# An antibody Fv on a bacterial methyltransferase: reading the interface residue by residue

## The surface being covered

The target, a bacterial class I SAM-dependent methyltransferase, presents the binder with a mixed surface of helices, short strands and connecting loops. The binder is an antibody Fv, with a heavy chain (HC) and a light chain (LC). Every structure and every binding outcome described here was computed from modeled complexes, not measured, so whether any of these designs really binds is unknown.

Target sequence: MMRRCPLCNTPKPALYHQDRRRDYYQCATCALVFVPAEQHLDARQEKAEYDQHQNSPHDTGYRRFLGRLFAPLVAKLPQDSHGLDFGCGPGPTLSVMFEEAGFAMAVYDIFYAPDVEVLNRQYDFITATEVLEHLARPGEELSQLVEKLVPGGYLGVMTKRVSTPEAFARWHYINDPTHVCFFSEATFCWIAERWDMAVEFPAADVVLLRR

Starting binder sequence: VH: EVQLVQSGPELKKPGASVKVSCKASGYTFTDDSMNWVRQAPGQGLEWMGWISVRYRLTTYADDFKGRFVFSLDTSVSTAYLQISSLKAEDTAVYYCERGIFTGNWGQGTLVTVSS VL: DIQVTQSPSSLSASVGDRVTITCITSTDEPVIFNWYQQKPGKVPKLLISGTSNLQPGVPSRFSGSGSGTDFTLTISSLQPEDVATYYCLQFLAGSFTFGQGTKVEIK

Predicted complex (target, then binder):
């Protein structure tokens, strides 16, 4: 059976890159670069990789990194906006930053904050920082996230973006075995059209999508 | 309607302690942080730090590390600022503010430190 | 050290004049600014949040703008009730820094 893009379901992606561990295909329609599902880590292996990371809401370097999303997103938000930090990780830092500014923010992470009740409501904004590159089924996940946005709501994404094939081949971002989807500007423009959203690129690793 | 009601003025001697309270109403107390701001007589505003109500995390500005302690009592929706080993230069109005972008301020608490 | 410089420290202008107050940050990192008005004996009042978002009930003659390192509060036509001290507040990485204040008077 024909291999298909996990974002847009277009068949026959082309081989884009290959290293000693994995294959990387690119979709002809949405430009997503992805690793075949049979080469993904299982859930136990995936969590073991994540457990090696330590994040703290007091880490000023990490807060500055998140500031690249936080600052442009906050500038878009009405007063009293209510948000969701999707994929918050073991030490939720971004939700703390939003609380400092006066925005209520729920947190969710399948491993570290698995309270699915927060997924049963709508939000004025949703953040996904260092999340999209880990999604095995980004089309399904994005569809569910968009459903959780109110009309005019924002989805704020932090993920490094694909540039050239030569840069990709040398890119340390592909060395993380949990990274299975790699997004370009073209991919986000496709997402915006597919879900009828406006798109902005405030920084190289930041995307704002408005429903 | 959101209200932040602070405790009344305090007159203290150097070396004493003071605890200023800030009682919140009109919103879900755990949804926002509480900020503390100082204004010495005739001076500008100084951000002292904040406390996350949900996570019980604190951040203090550099000049306020040590003698200044933020705390909470969520059963009565109240935030506290405690200042120990009071000095004359601690004489100021102390404000609480709900998440700094909300514009909800307490009325201020004058703390006067004199021998 | 990240510093915020607010200028001018004071100004005197006539009713109807355009007034501009500037805050400059020493950082090249993404920042946002709030602007506050404080009248004598009163608590501060938030005018502008997130650099340019006018707060409910604030007259439309107030506006905020800026990016990078330079941020401004503008009063397009100064009114007698605008006599106050104005402060900017920088938010960077969970740290807040007030500017030194600008005292605005009517000539």
């Amino acid at each position: 059976m024909m291999r298909r893009c996990p974002l847009c379901n277009t068949p026959k992606p082309a081989l884009y890159h290959q290293d000693r561990r994995r294959d990387y295909y690119q979709c002809a329609t949405c430009a997503l670069v992805f690793v075949p599902a049979e080469q993904h880590l299982d859930a136990r292996q995936e969590k073991a990789e994540y457990d090696q990371h330590q994040n703290s809401p007091h880490d000023t370097g990490y807060r500055r990194f998140l500031g690249r999303l936080f600052a442009p997103l906050v500038a878009k938000l009405p007063q009293d906006s209510h948000g969701l930090d999707f994929g918050c990780g073991p030490g939720p830092t971004l939700s703390v930053m939003f609380e400092e500014a006066g925005f209520a923010m729920a947190v969710y992470d399948i491993f570290y904050a698995p309270d699915v009740e927060v997924l049963n409501r709508q939000y004025d904004f949703i953040t996904a920082t260092e999340v999209l590159e880990h999604l095995a089924r980004p089309g399904e996940e994005l569809s569910q996230l968009v459903e959780k946005l109110v009309p005019g709501g924002y989805l704020g994404v932090m993920t490094k973006r694909v540039s050239t094939p030569e840069a990709f081949a040398r890119w340390h971002y592909i060395n993380d075995p949990t990274h299975v989807c790699f997004f370009s500007e073209a991919t986000f423009c496709w997402i915006a059209e597919r879900w009828d959203m406006a798109v902005e690129f405030p920084a190289a690793d930041v995307v704002l999508l408005r429903r | 309607e959101v209200q932040l009601v602070q405790s009344g003025p305090e007159l203290k001697k150097p070396g004493a302690s003071v605890k200023v309270s800030c009682k919140a109403s009109g919103y879900t107390f755990t949804d926002d942080s509480m900020n503390w701001v100082r204004q010495a007589p005739g001076q500008g505003l100084e951000w002292m730090g904040w406390i996350s109500v949900r996570y019980r995390l604190t951040t203090y500005a550099d000049d306020f590390k040590g003698r200044f302690v933020f705390s909470l009592d969520t059963s009565v929706s109240t935030a506290y600022l405690q200042i120990s080993s009071l000095k004359a230069e601690d004489t100021a109005v102390y404000y609480c503010e709900r998440g700094i972008f909300t514009g909800n301020w307490g009325q201020g608490t004058l703390v006067t430190v004199s021998s | 050290d990240i510093q915020v410089t607010q200028s001018p420290s004071s100004l005197s202008a006539s009713v109807g004049d355009r007034v501009t107050i500037t805050c400059i940050t020493s950082t090249d990192e993404p920042v946002i600014f709030n602007w506050y008005q404080q009248k004598p004996g009163k608590v501060p009042k938030l005018l502008i949040s997130g650099t340019s978002n006018l707060q409910p009930g604030v007259p439309s003659r107030f506006s905020g703008s800026g990016s990078g390192t330079d941020f401004t509060l503008t009063i397009s036509s100064l009114q007698p009730e605008d006599v106050a001290t104005y402060y900017c507040l920088q938010f960077l990485a969970g740290s807040f820094t007030f500017g030194q204040g600008t005292k605005v008077e009517i000539k």

Residues are numbered sequentially along each chain. On the target, the light chain covered a helical stretch rich in arginine (R63, R64, R68) and its greasy neighbors F70, A71 and V74. The heavy chain sat over a second segment, from S95 to A104, where the acidic pair E99 and E100 leads into A101, G102 and F103. In the starting model, HC R54 formed a salt bridge with target E99, HC R98 formed one with target D80, and LC E29 formed one with target R64. HC F101 reached into a greasy patch made by target V74, A101 and F103.

## CDR-H1 and CDR-H3 over E99 to A104

The first step combined HC D31N+G99I. D31, in CDR-H1, had rested against target A104, while G99, in CDR-H3, lay loosely alongside target E99 to G102. Checked in silico, the pair looked like a severe downgrade. Neither new side chain could be placed reliably, so the contacts explain little. Isoleucine's bulk where glycine had been is a plausible cause, but D31N was not tested separately. The starting design remained the parent sequence.

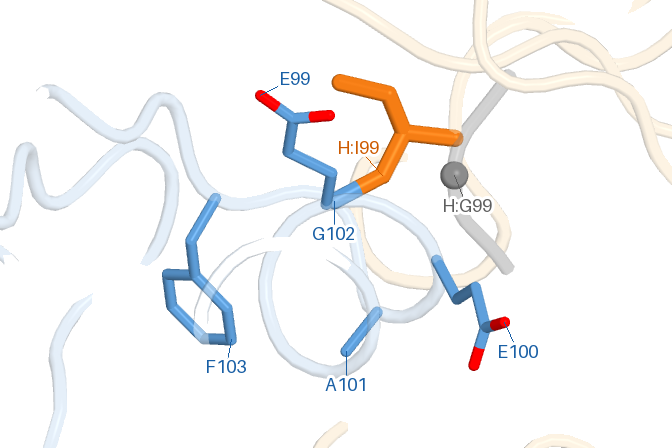
Close-up of HC G99I near target E99, E100, A101, G102 and F103, with the old side chain in gray, the new one in orange and the target's residues in blue. Dashes in these pictures mark polar contacts in a single prediction; the text goes by what most predictions agree on, which may be fewer bonds.

The next substitution was HC I100A. I100, also in CDR-H3, held target E100 through backbone-to-backbone hydrogen bonding. The variant's predicted affinity was far higher than the parent's, and it became the new parent sequence. A100 kept the backbone pairing. Nearby, the HC D32 side chain gained a hydrogen bond to the backbone of target F103, and HC S33 now packed against target E100. The smaller side chain probably allowed the neighboring loops a closer fit.

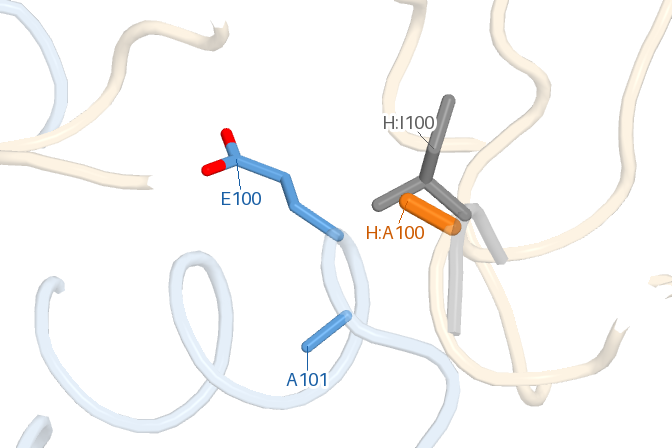
Close-up of HC I100A near target E100 and A101.

HC G99K followed, again replacing the glycine that lay loosely along target E99 to G102. Our model suggests that this substitution badly hindered recognition of the target. K99 packed on target G102, and HC W50 picked up target E99, but D31 lost A104 and D32 lost both G102 and its hydrogen bond to F103. Lysine's charge is opposite to that of the nearby glutamates, yet its bulk seems to have cost more than that attraction returned. The parent sequence was unchanged.

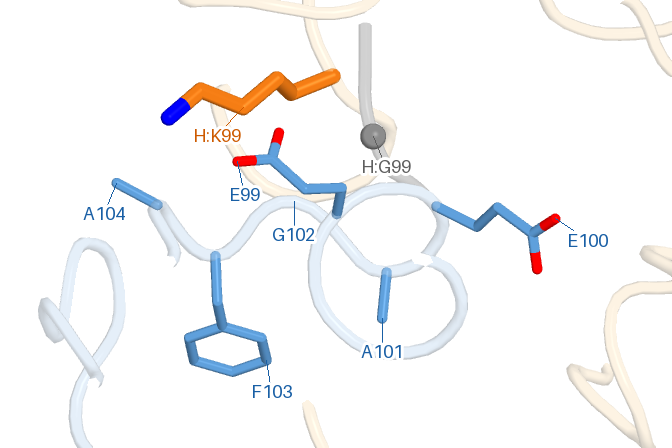
Close-up of HC G99K near target E99, E100, A101, G102, F103 and A104.

HC F101V came next. F101 packed on target V74, A101 and F103 and paired with A101 through its backbone. Taken on its own, the substitution appeared in the predictions to disfavor binding strongly, and it was dropped. V101 kept the backbone pairing and touched A101, G102 and F103, but no longer reached V74. In this parent, the smaller, non-aromatic side chain probably filled the greasy patch less well.

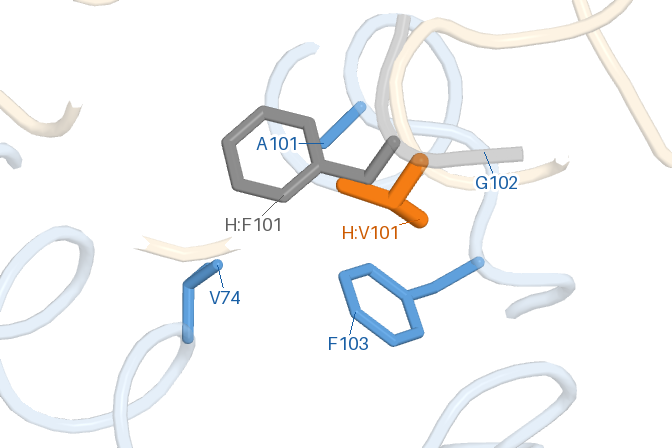
Close-up of HC F101V near target V74, A101, G102 and F103.

## The glutamate pair and the arginine helix

HC S33A was then paired with LC L92H. S33, in CDR-H1, made backbone hydrogen bonds with target E99 and packed on E100; L92, in CDR-L3, had no lasting contact with the target. Under this pair, the predicted interface became weaker, and the parent sequence stayed. A33 preserved the backbone pairing and packed on E99 instead of E100, while H92 only brushed target R64. A polar ring beside an arginine may have been unhelpful, but the two effects cannot be separated.

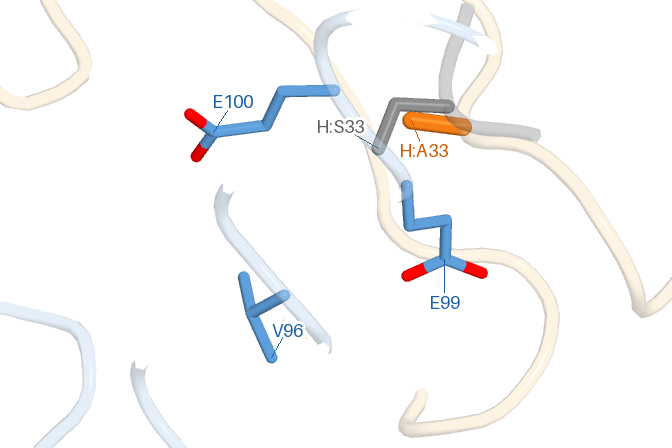
Close-up of HC S33A near target V96, E99 and E100.

LC P30E changed a CDR-L1 residue that sat lightly against target A71. Per the model, it probably impaired recognition of the target, and it was not kept. E30 grazed G67 and A71 without forming a salt bridge, despite the arginines in the neighborhood. A charge left without a partner is a reasonable explanation.

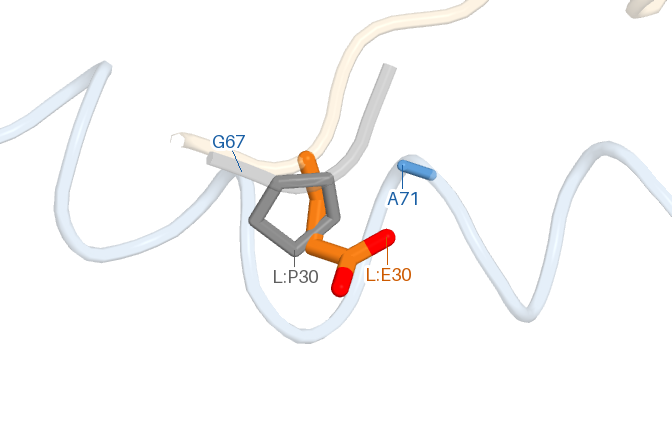
Close-up of LC P30E near target G67 and A71.

## The CDR-H3 glycine and the CDR-H2 flank

HC G99V put a small branched side chain on the glycine beside target E99 to G102. Checked in silico, it looked like a large downgrade, and the parent sequence held. V99 had no reliably modeled position. Here the substitution stood alone, and with G99K it suggests that this spot has little room for any side chain, greasy or charged.

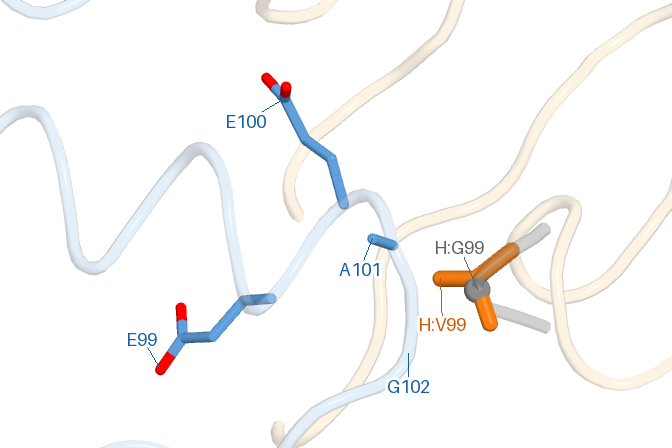
Close-up of HC G99V near target E99, E100, A101 and G102.

A triple change followed: HC S52R+A100P and LC G50N. S52, in CDR-H2, lay near target E99; A100 paired with E100 through its backbone; G50, in CDR-L2, sat near A75. The variant's predicted affinity was far lower than the parent's, and it was set aside. None of the three new residues settled into a dependable position. Proline's rigid backbone could have disturbed the pairing at A100, but nothing here isolates it from the other two.

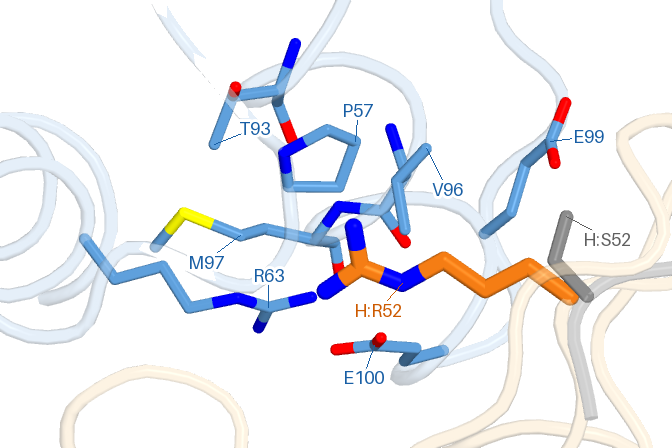
Close-up of HC S52R, laid onto the earlier design's pose, near target P57, R63, T93, V96, M97, E99 and E100.

## CDR-H1, CDR-L2 and the V74 to L77 stretch

The next step joined HC D32N+S33A with LC N53K. D32 packed on target G102 and used its side chain to hydrogen-bond the backbone of F103; S33 paired with E99 and packed on E100; N53, in CDR-L2, hydrogen-bonded the backbone of A75. Our model suggests that the combination enhanced recognition of the target, and it became the parent sequence. N32 switched its hydrogen bond to the backbone of G102, A33 kept both of its contacts, and K53 reached the backbones of V74 and L77. Lysine's greater length may have helped, though the credit cannot be divided among the three.

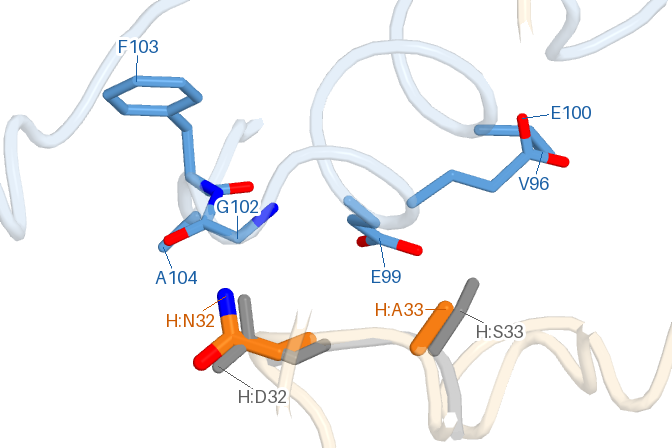
Close-up of HC D32N+S33A near target V96, E99, E100, G102, F103 and A104.

HC N32H+A100V came next. N32 contacted target G102 as just described, and A100 now paired through its backbone with both E100 and A101. Taken together, the two substitutions appeared in the predictions to disfavor binding strongly, so the parent sequence was retained. Neither new residue could be positioned with confidence. Both are bulkier than what they replaced, which may have mattered, but their effects remain tangled.

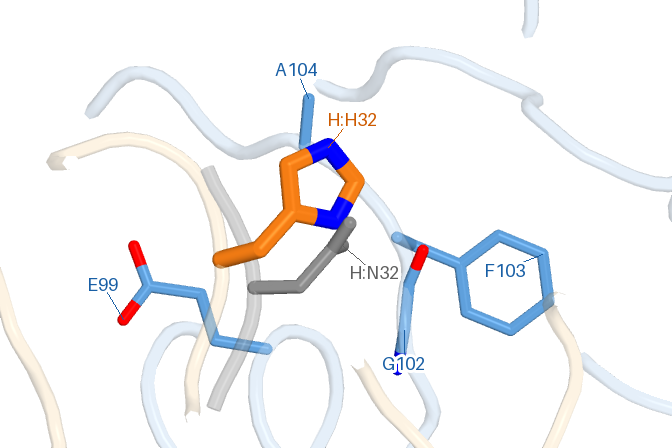
Close-up of HC N32H near target E99, G102, F103 and A104.

HC F101V was then tried again, in the newer parent and alongside LC T51N. F101 packed on target V74 and A101; T51, in CDR-L2, had no lasting target contact. Under this pair, the predicted interface became neither stronger nor weaker, and the parent sequence stayed. V101 kept its backbone pairing with A101 and packed on F103, while N51 touched nothing on the target. The cost of valine therefore seems to depend on its surroundings, unless T51N offset it.

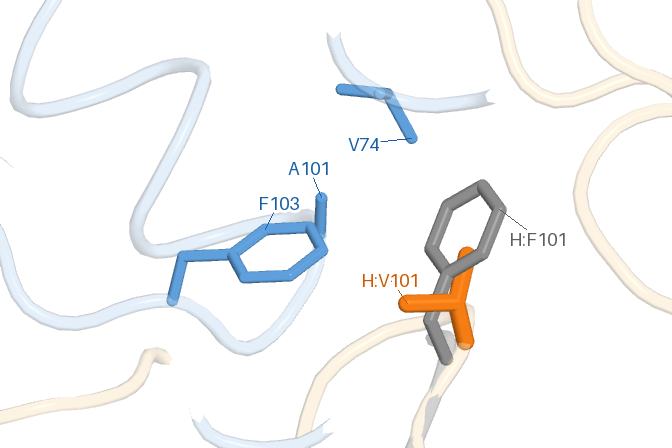
Close-up of HC F101V near target V74, A101 and F103.

HC M34I was combined with the same LC T51N. M34, in CDR-H1, had no steady target contact, and neither did T51. Per the model, the pair probably enhanced recognition of the target, and it was carried forward as the parent sequence. I34 and N51 made no steady contact either, so the interface does not explain the gain. An indirect effect on the shape of the loops is possible, but unproven.

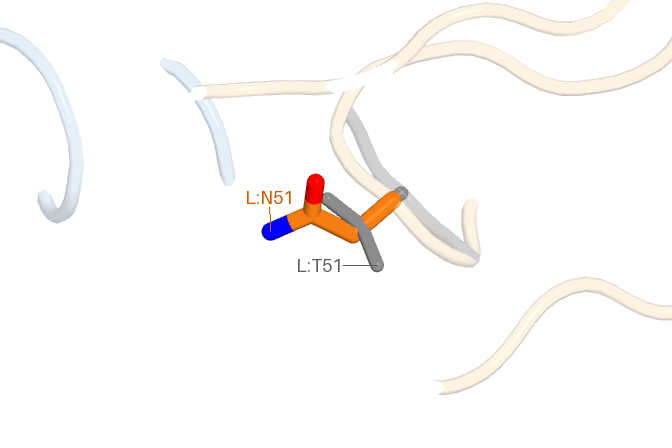
Close-up of LC T51N, with no target residue close enough to be drawn.

## From the Q79 loop to R64

HC T102Q altered a CDR-H3 residue whose backbone hydrogen-bonded target Q79 and which packed on G102. Checked in silico, it looked like a downgrade, and it was not adopted. Q102 kept those contacts and added side-chain hydrogen bonds to the backbones of D80 and G102. Elsewhere, however, A33 lost E100 and K53 lost V74. The longer side chain may have gained locally while shifting its neighbors.

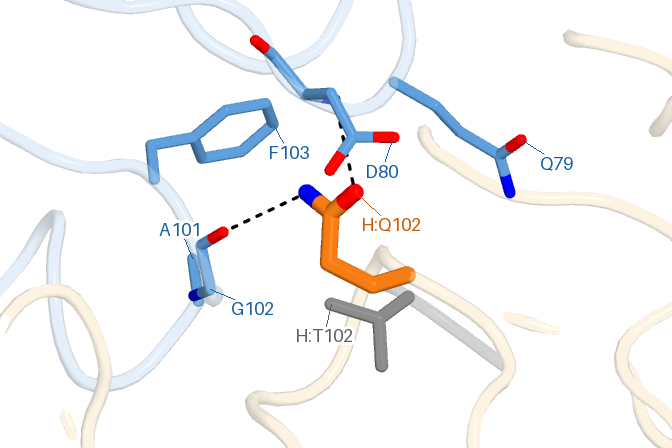
Close-up of HC T102Q near target Q79, D80, A101, G102 and F103.

LC E29D shortened the CDR-L1 acid that packed on target R64 and formed a salt bridge with it. The variant's predicted affinity was similar to the parent's, which stayed in place. D29 kept the salt bridge but lost the packing, so the negative charge probably matters more than the extra length.

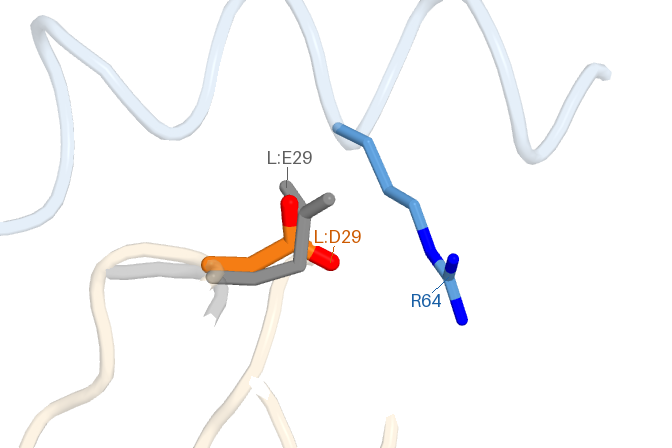
Close-up of LC E29D near target R64.

## CDR-L3, CDR-H2 and the acidic segment

LC G50Y+F91H changed two light-chain positions at once. G50 sat near target A75, and F91, in CDR-L3, packed on F70, E100 and A101. Our model suggests that the pair badly hindered recognition of the target, and the parent sequence was kept. Y50 gained packing on V74 and F103, but H91 retained only F70. Histidine is smaller and more polar than phenylalanine, a likely handicap here, although Y50 may share the blame.

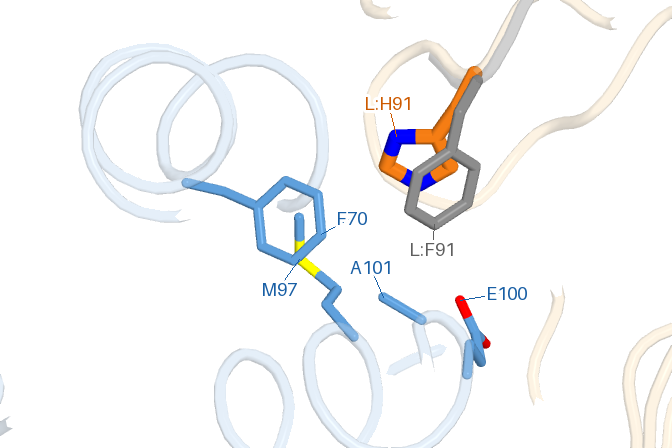
Close-up of LC F91H near target F70, M97, E100 and A101.

HC S52R returned, this time with LC P56S. S52 lay near target E99, and P56, in CDR-L2, near Q79. Taken together, they appeared in the predictions to disfavor binding strongly, and the parent sequence was unchanged. Neither replacement found a well-defined position. Arginine's bulk may be hard to fit at this site, even with an acid nearby, but P56S was never isolated.

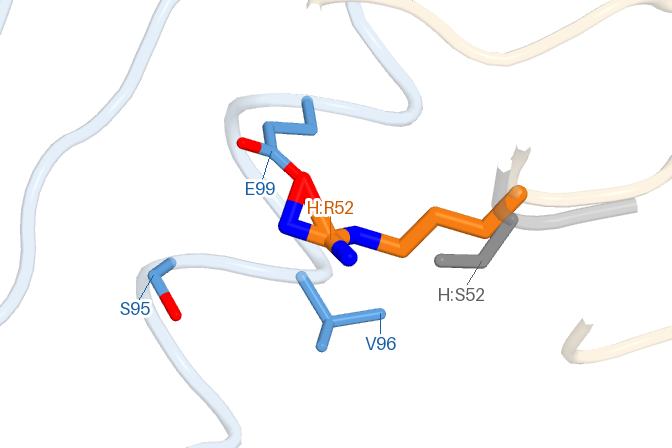
Close-up of HC S52R near target S95, V96 and E99.

HC N32S was joined to LC E29D. N32 hydrogen-bonded the backbone of target G102 and packed on it; E29 engaged R64. Under this pair, the predicted interface became neither stronger nor weaker, so the parent sequence stood. S32 only skimmed E99 and G102, and HC R54 lost its salt bridge with E99. In exchange, A33 packed on E99, and the backbones of V53 and R54 hydrogen-bonded it. These gains may have balanced the losses.

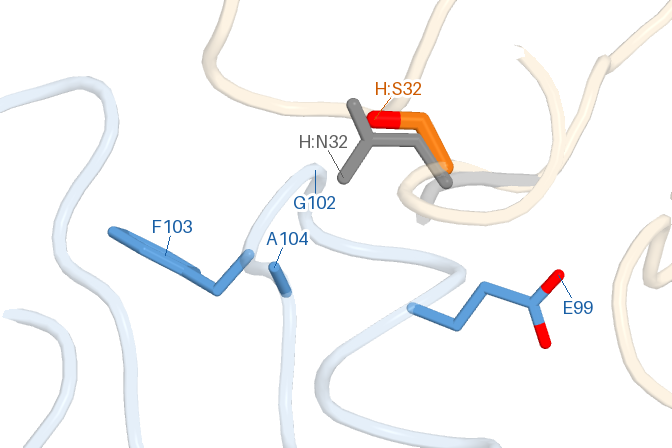
Close-up of HC N32S near target E99, G102, F103 and A104.

## The complete interface

The best design overall was the parent sequence set by HC M34I+LC T51N. It differs from the start by HC D32N, S33A, M34I and I100A, and by LC T51N and N53K. It was predicted to bind far better than the starting design.

Final binder sequence: VH: EVQLVQSGPELKKPGASVKVSCKASGYTFTDNAINWVRQAPGQGLEWMGWISVRYRLTTYADDFKGRFVFSLDTSVSTAYLQISSLKAEDTAVYYCERGAFTGNWGQGTLVTVSS VL: DIQVTQSPSSLSASVGDRVTITCITSTDEPVIFNWYQQKPGKVPKLLISGNSKLQPGVPSRFSGSGSGTDFTLTISSLQPEDVATYYCLQFLAGSFTFGQGTKVEIK

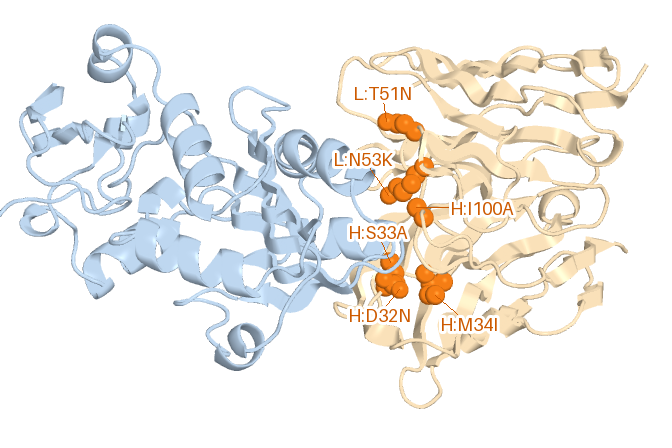
The whole final complex, with the target in pale blue, the binder in pale orange and the side chains that differ from the start as orange spheres.

## What this target wants from a binder

The predictions favor a slim CDR-H3 against target E99 to G102. HC G99 should stay glycine: lysine and valine each failed alone, and isoleucine failed in a pair. At HC 100, alanine clearly outperformed isoleucine, while valine and proline appeared only in losing combinations. A large aromatic at HC 101 suits the patch around V74, A101 and F103, though valine's penalty varied with context. Threonine at HC 102 was favored over glutamine.

Charge should meet its opposite. The models consistently place an acid at LC 29 against R64, with aspartate about as good as glutamate, and the final design keeps HC R54 facing E99 and HC R98 facing D80. LC 30 favored proline over an unpaired glutamate.

Other lessons are provisional. Small polar residues at HC 32 appear to suit G102, and lysine at LC 53 may help by reaching the backbones of V74 and L77. HC A33 appeared in both a losing and a winning combination. An aromatic, greasy side chain at LC 91 looks preferable to histidine, and arginine at HC 52 is best avoided, although both warnings come from combined changes. Finally, HC M34I+LC T51N is a reminder that residues without target contacts can still shift a prediction for reasons the interface does not show.